The target is a bacterial TfoX N-terminal domain-containing protein, possibly a single domain of it: MGTKGKTEASSFFWKTAEELMGRPDISEGTLMGFPCLRRVDGGFFATCDHRSGHLIVKLSRERVQEIITQGQGEPFAPAGRVFKEWALVEQRDTKKWQDLMDEAIQFVGGANR

The starting binder is an antibody Fv with chains VH and VL: VH: EVQLQQSGAELVKPGASVKLSCKASGYTFTKHAMHWVKQRPGRGLEWIGRIIPEDGNTKYNEKFKSKATLTVDKPSSTAYMQLSSLTSEDSAVYYCARFHFYDGTIDLYWGQGTTLTVSS VL: QAVVTQESALTTSPGETVTLTCRSSTGAVADVGLANWVQEKPDHLFTGLIGGNDKRVPGVPARFSGSLIGNKAALTITGAQTEDEAIYFCALSGSGRYVFGGGTKLTVL

Predicted complex (target, then binder):
Amino acid sequence: MGTKGKTEASSFFWKTAEELMGRPDISEGTLMGFPCLRRVDGGFFATCDHRSGHLIVKLSRERVQEIITQGQGEPFAPAGRVFKEWALVEQRDTKKWQDLMDEAIQFVGGANR
Amino acid sequence: EVQLQQSGAELVKPGASVKLSCKASGYTFTKHAMHWVKQRPGRGLEWIGRIIPEDGNTKYNEKFKSKATLTVDKPSSTAYMQLSSLTSEDSAVYYCARFHFYDGTIDLYWGQGTTLTVSS
Amino acid sequence: QAVVTQESALTTSPGETVTLTCRSSTGAVADVGLANWVQEKPDHLFTGLIGGNDKRVPGVPARFSGSLIGNKAALTITGAQTEDEAIYFCALSGSGRYVFGGGTKLTVL
């Protein structure tokens, strides 16, 4: 533990993200007071709920809808406000979370504009 | 076109079990969760549970956890609900449904319902 | 277990504004999950109206709106029409689970 928002519940997320945090193009920042992964040249793409440890990942609106309709994720809706480009994923699975975070990295940093 | 075709009405005795079916067509069965809902006259709707066809993962309303068992057969694109130890309280119309309400997207498809009557 | 409570019946007239409410026994709706609204017309004809608290399903008339008001969710019909006579269910969703209310029978006279 070392920073605000890193808890026993979040340890699975941070362990899952360990290889990503070794990359020079990825950094940890702070979003709304909590640790959150970001591209150094772009936006934030992944964090977890500090109480539950569930993955919170940024994807296109269409991809978020797909994940939710499949039953693989839930809306991210803090204080009742749905964030259309963020998905909450409850089932811990190292490979699935790494794949989702790789997808998110592409999404937040993809445009050459 | 999305269709959910449910099995026909059932008349069963108390204490028996029944297995209701829901055959999906018009979409990729494994890409959408399947929900089951109970409707009794004058008592509204009750969510029973849902199954993720891809891996068989289930979540149940605690009220139904010892009553209902959800399964799927992927090759036939068919979802099943088994109800056990039937009593008169299980008499209802049961729906399978493919739905999510996130972000206002229309994804609300209901089967035609299966009427179950439990009578001694 | 959470109980979702709705008015059992409401009566309105064409052109009137009517508000249906939805409350959870365990706390404010915003703290429990997302509110969703479904219309049932005769012969079990179900139509989704509102998802995610306030997002109108495409194709649903603009007179239907959803909101959170205090600790409740609300469905407001602005300028009710005779075809709006139906049963309206609130469903609270979270963690892949749903809890339905008992439904509100809306009569339009």

Residues are numbered sequentially along each chain. The site spans a target helix carrying Q65, I68 and T69, and loops carrying G71, E74, P75, V82, K84 and E90. At the start, VH Y102 lies across both helix and loops, VL L34 rests on the loops, and VH D103 and VH K59 form salt bridges with target K84 and E90, respectively.

All structures and binding outcomes here come from computation rather than measurement. Each variant is made from, and compared with, the best design so far, called the template.

## Variant 1: VH position 33

Mutating A to P at position 33 of VH is predicted to be harmful. In the template, this CDR-H1 alanine forms a backbone-to-backbone hydrogen bond with target T69, whereas the variant cannot be placed reliably on the target. Proline lacks an amide hydrogen and restricts the backbone, and either property could disturb that bond. Alanine stays.

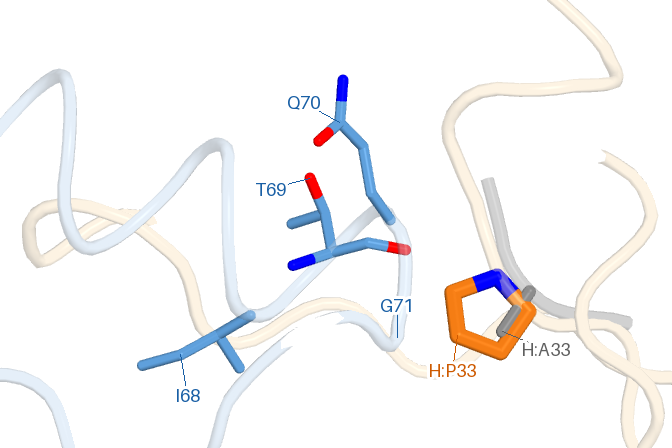
A to P at VH position 33 is overlaid on the template's pose, with the old side chain gray, the new one orange and target I68, T69, Q70 and G71 blue. Here and below, any dashes link polar atoms that lie close in one sampled model; the text counts only contacts that most of the models share.

## Variant 2: VH position 55

The mutation D to A at position 55 of VH is predicted to be harmful. This CDR-H2 aspartate only grazes target Q72 and K96, yet with alanine the binding arrangement becomes uncertain. Such marginal contacts do not explain the result, and the template is unchanged.

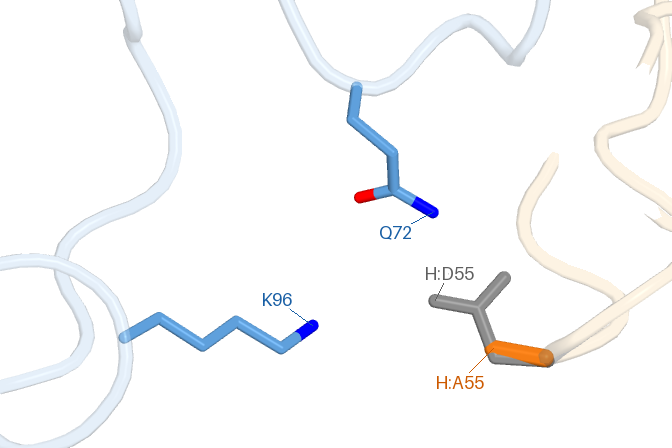
D to A at VH position 55 is overlaid on the template's pose near target Q72 and K96.

## Variant 3: VH position 52

A harmful effect is predicted for I to Y at position 52 of VH. The isoleucine, in CDR-H2, sits against target G71, and no dependable complex emerges with tyrosine. Glycine lets a neighbor approach the backbone closely, so there may be too little room for an aromatic ring. Isoleucine is retained.

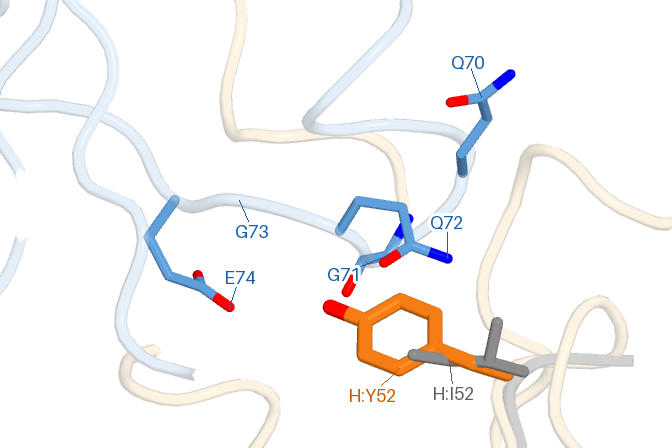
I to Y at VH position 52 is overlaid on the template's pose beside target Q70 through E74.

## Variant 4: VL position 32

Changing V to I at position 32 of VL is predicted to be helpful. Neither residue keeps a consistent contact with the target from this CDR-L1 position, although elsewhere VH I52 gains packing against target Q72. The extra methylene group may adjust the antibody's own loops, but the contacts establish no cause. This variant becomes the template.

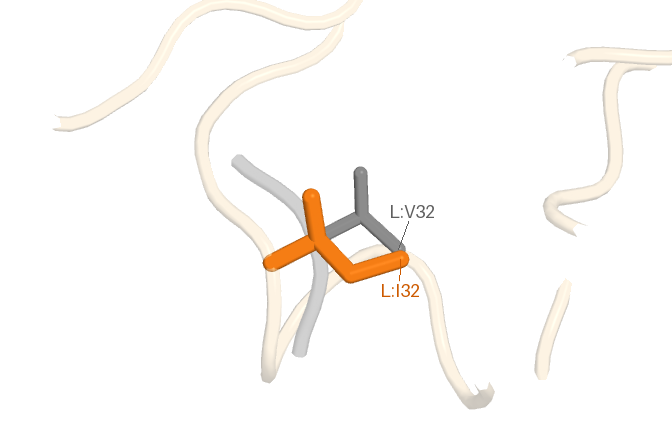
V to I at VL position 32 is shown, with no target residue close enough to draw.

## Variant 5: VH position 33

The mutation A to Y at position 33 of VH is predicted to be very harmful. Alanine's backbone bonds to that of target T69, while the tyrosine variant finds no convincing placement. A backbone hydrogen bond requires a close approach, which a large ring probably obstructs. The template keeps alanine.

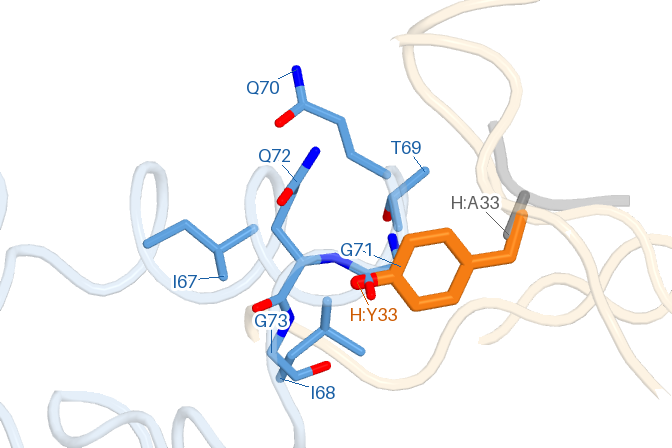
A to Y at VH position 33 is overlaid on the template's pose beside target I67 through G73.

## Variant 6: VH position 101

Mutating F to Y at position 101 of VH is predicted to be very helpful. The phenylalanine, in CDR-H3, has no lasting contact with the target. Tyrosine lies against target Q65, I68 and P75 and makes a backbone hydrogen bond to target T69.

The surrounding interface also changes. VH Y102 gives up target I68 and P75, and VH H100 loses its packing on target T69. Meanwhile, VH F99 gains packing on target I68, VH K31 pairs its backbone with that of target Q70, and VH D55 hydrogen bonds to target Q72.

Tyrosine adds only a hydroxyl group, which may suit this partly polar surface and favor a loop shape that brings the ring onto the helix. The mutation joins VL I32 in the template.

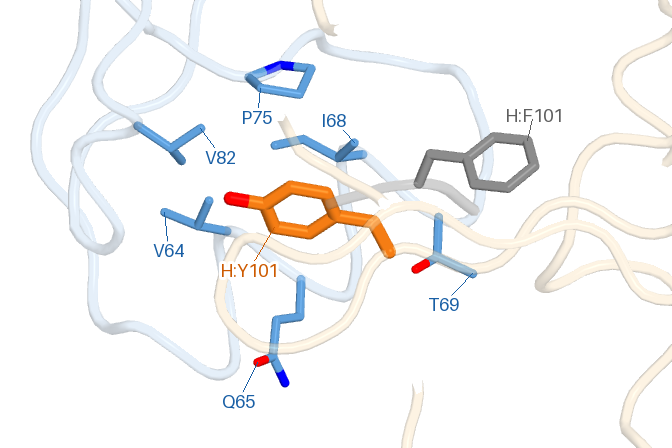
F to Y at VH position 101 is shown with the old binder overlaid on the new pose, near target Q65, I68, T69 and P75.

## Variant 7: VH position 99

The prediction for F to L at position 99 of VH is strongly harmful. This CDR-H3 phenylalanine presses against target I68 and T69, but leucine merely brushes T69. The bond from VH D55 to target Q72 also disappears. Although hydrophobic, leucine apparently lacks the reach and broad face needed to cover this patch, so phenylalanine stays.

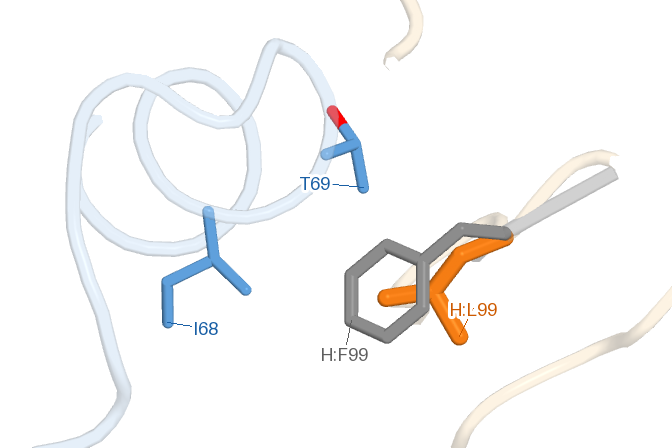
F to L at VH position 99 is shown beside target I68 and T69.

## Variant 8: VH position 103

Changing D to R at position 103 of VH is predicted to be very harmful. In the template, this CDR-H3 aspartate forms salt bridges with target R61 and K84, packs against K84 and makes a backbone hydrogen bond to target Q65. The arginine variant has no well-defined binding mode, plausibly because it brings a positive charge toward two others. It is discarded.

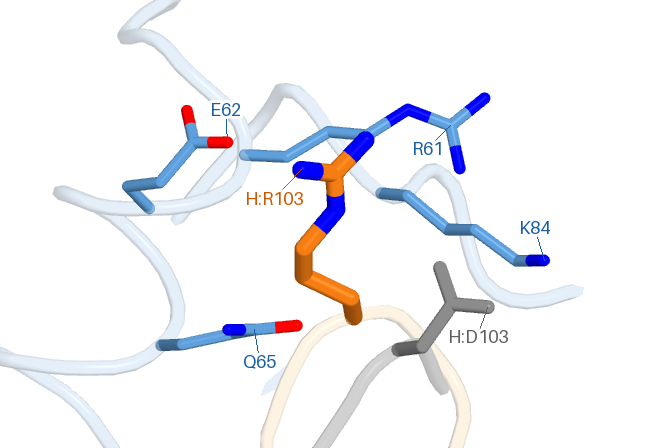
D to R at VH position 103 is overlaid on the template's pose near target R61, E62, Q65 and K84.

## Variant 9: VH position 100

A strongly harmful effect is predicted for H to N at position 100 of VH. The CDR-H3 histidine only skims target T69, and asparagine holds no regular contact. Elsewhere, hydrogen bonds vanish from VH K31, D55 and D103 to target Q70, Q72 and Q65, respectively. New packing of VH Y101 on target T69 and VL L34 on target A77 does not compensate. Histidine, which is retained, may support the loop shape that positions its neighbors.

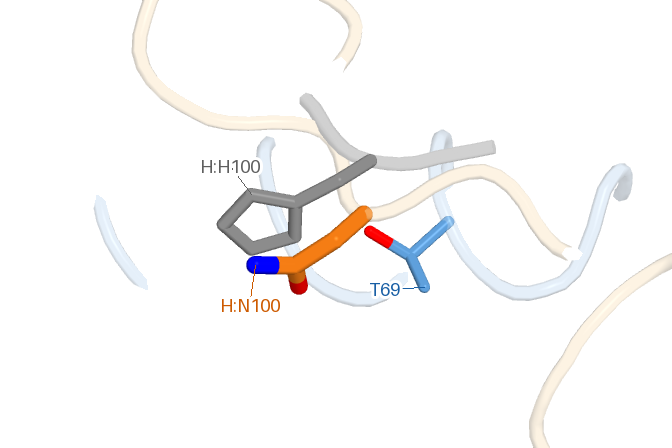
H to N at VH position 100 is shown beside target T69.

## Variant 10: VL position 34

The mutation L to Y at position 34 of VL is predicted to be very harmful. Leucine, in CDR-L1, nestles against the nonpolar target residues P75 and V82. With tyrosine the complex cannot be modelled confidently, suggesting that a longer, rigid side chain with a polar tip fits poorly here. Leucine stays.

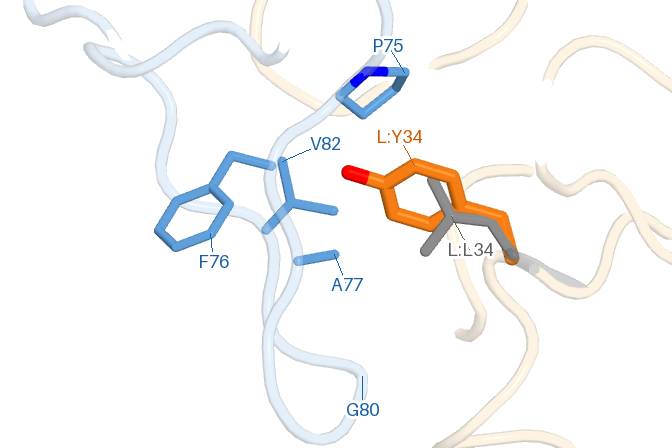
L to Y at VL position 34 is overlaid on the template's pose near target P75, A77 and V82.

## Variant 11: VH position 103

Mutating D to L at position 103 of VH is predicted to be severely harmful. Leucine cannot reproduce aspartate's salt bridges to target R61 and K84, and the variant has no reliable placement. Since neutral and positive replacements both fare badly, the negative charge itself probably matters. Aspartate remains.

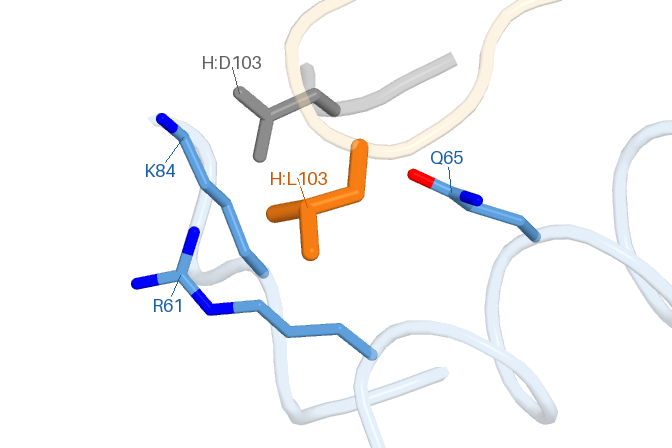
D to L at VH position 103 is overlaid on the template's pose near target R61, Q65 and K84.

## Variant 12: VH position 55

Changing D to S at position 55 of VH is predicted to be harmless, with no clear gain. Aspartate now hydrogen bonds to target Q72, while serine makes no persistent contact, so that bond seems dispensable. Serine may preserve a polar character that alanine lacks, though the two are tested on different templates. The template keeps aspartate.

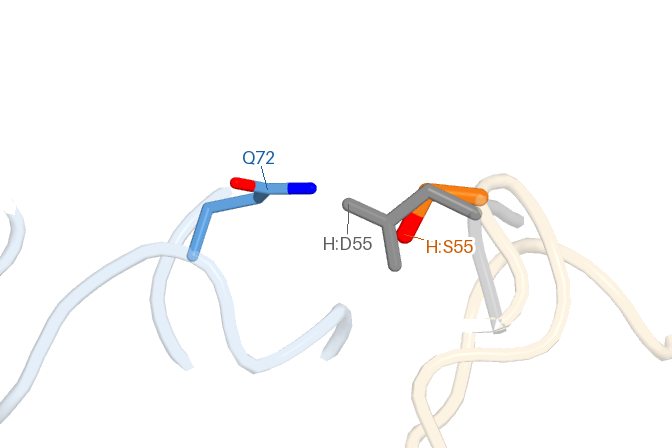
D to S at VH position 55 is shown beside target Q72.

## Variant 13: VL position 96

For G to M at position 96 of VL, the predicted effect is very harmful. Methionine preserves this CDR-L3 glycine's backbone hydrogen bond to target E74 and adds packing on target G71, G73 and E74. However, VH F99 loses its packing on target I68 and T69, and VH D55 its bond to target Q72. The added bulk may lever VH away from the helix. Glycine is kept.

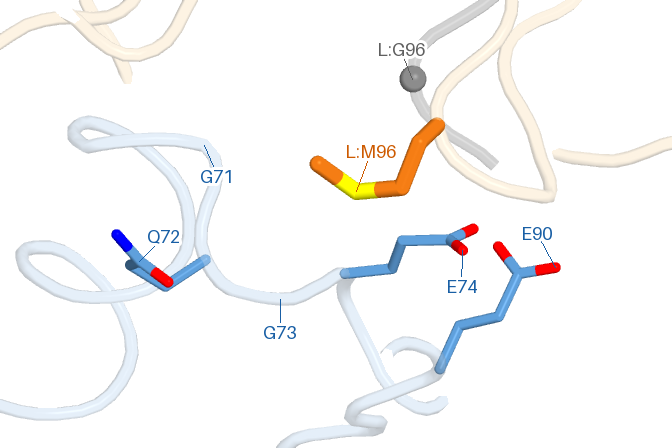
G to M at VL position 96 is shown near target G71 through E74 and E90.

## Variant 14: VL position 53

The mutation N to L at position 53 of VL is predicted to be harmless, leaving the design about level. The CDR-L2 asparagine hydrogen bonds to the backbone of target G80, which leucine scarcely reaches. New packing of VL A30 on target A79, and of VL L34 on target A77 and G80, may offset the lost bond. The template is unchanged.

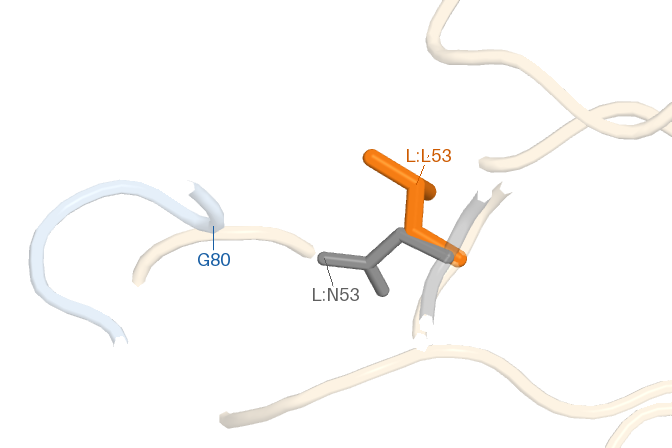
N to L at VL position 53 is shown beside target G80.

## Variant 15: VH position 33

A very harmful effect is predicted for A to I at position 33 of VH. Alanine supports the backbone bond to target T69, whereas isoleucine leaves the binding mode unresolved. Its branched side chain probably hinders the close approach, consistent with the proline and tyrosine results. Alanine stays.

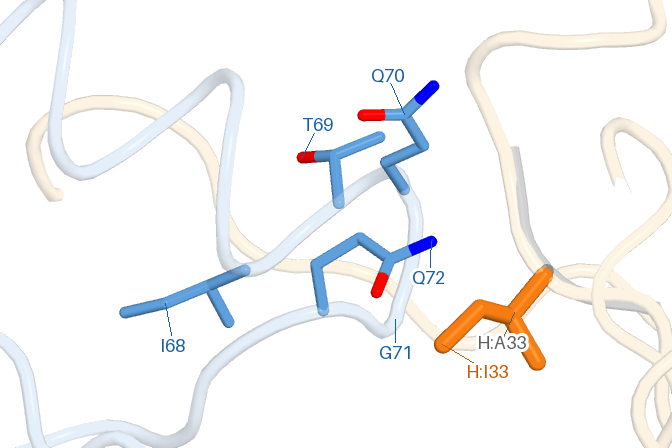
A to I at VH position 33 is overlaid on the template's pose beside target I68 through Q72.

## What the target favors

The best design combines V to I at position 32 of VL with F to Y at position 101 of VH. It has a confidently modelled interface and is predicted to be far better than the start.

Its sequence is: VH: EVQLQQSGAELVKPGASVKLSCKASGYTFTKHAMHWVKQRPGRGLEWIGRIIPEDGNTKYNEKFKSKATLTVDKPSSTAYMQLSSLTSEDSAVYYCARFHYYDGTIDLYWGQGTTLTVSS VL: QAVVTQESALTTSPGETVTLTCRSSTGAVADIGLANWVQEKPDHLFTGLIGGNDKRVPGVPARFSGSLIGNKAALTITGAQTEDEAIYFCALSGSGRYVFGGGTKLTVL

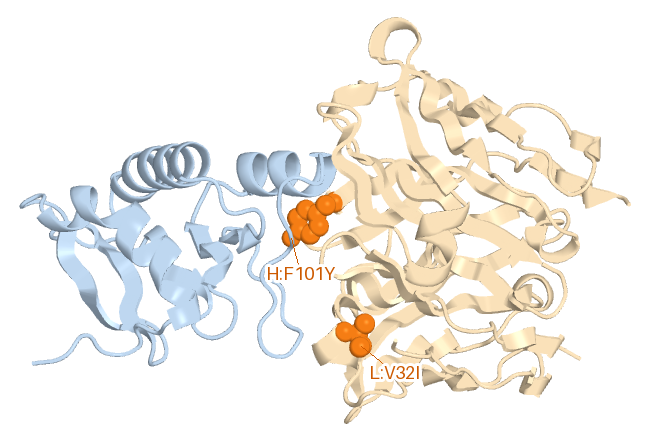
The final complex shows the target in pale blue, the binder in pale orange and the mutated side chains as orange spheres.

The predictions favor aromatic cover for the target helix around I68 and T69, supplied by VH F99 and Y101, and a negative charge at VH 103 facing target R61 and K84. Small residues, VH A33 and VL G96, suit the backbone bonds to target T69 and E74. Aliphatic side chains suit VH I52 against target G71 and VL L34 against target P75 and V82. Histidine is favored at VH 100 despite little direct contact. VH K59 and VL S95 engage target E90, but their importance is untested.

Serine at VH 55 and leucine at VL 53 appear tolerated. The predictions disfavor alanine at VH 55, proline at VH 33, added bulk at VH 33 or VL 96, tyrosine at either aliphatic contact, and removal of the VH F99 ring or the VH D103 charge.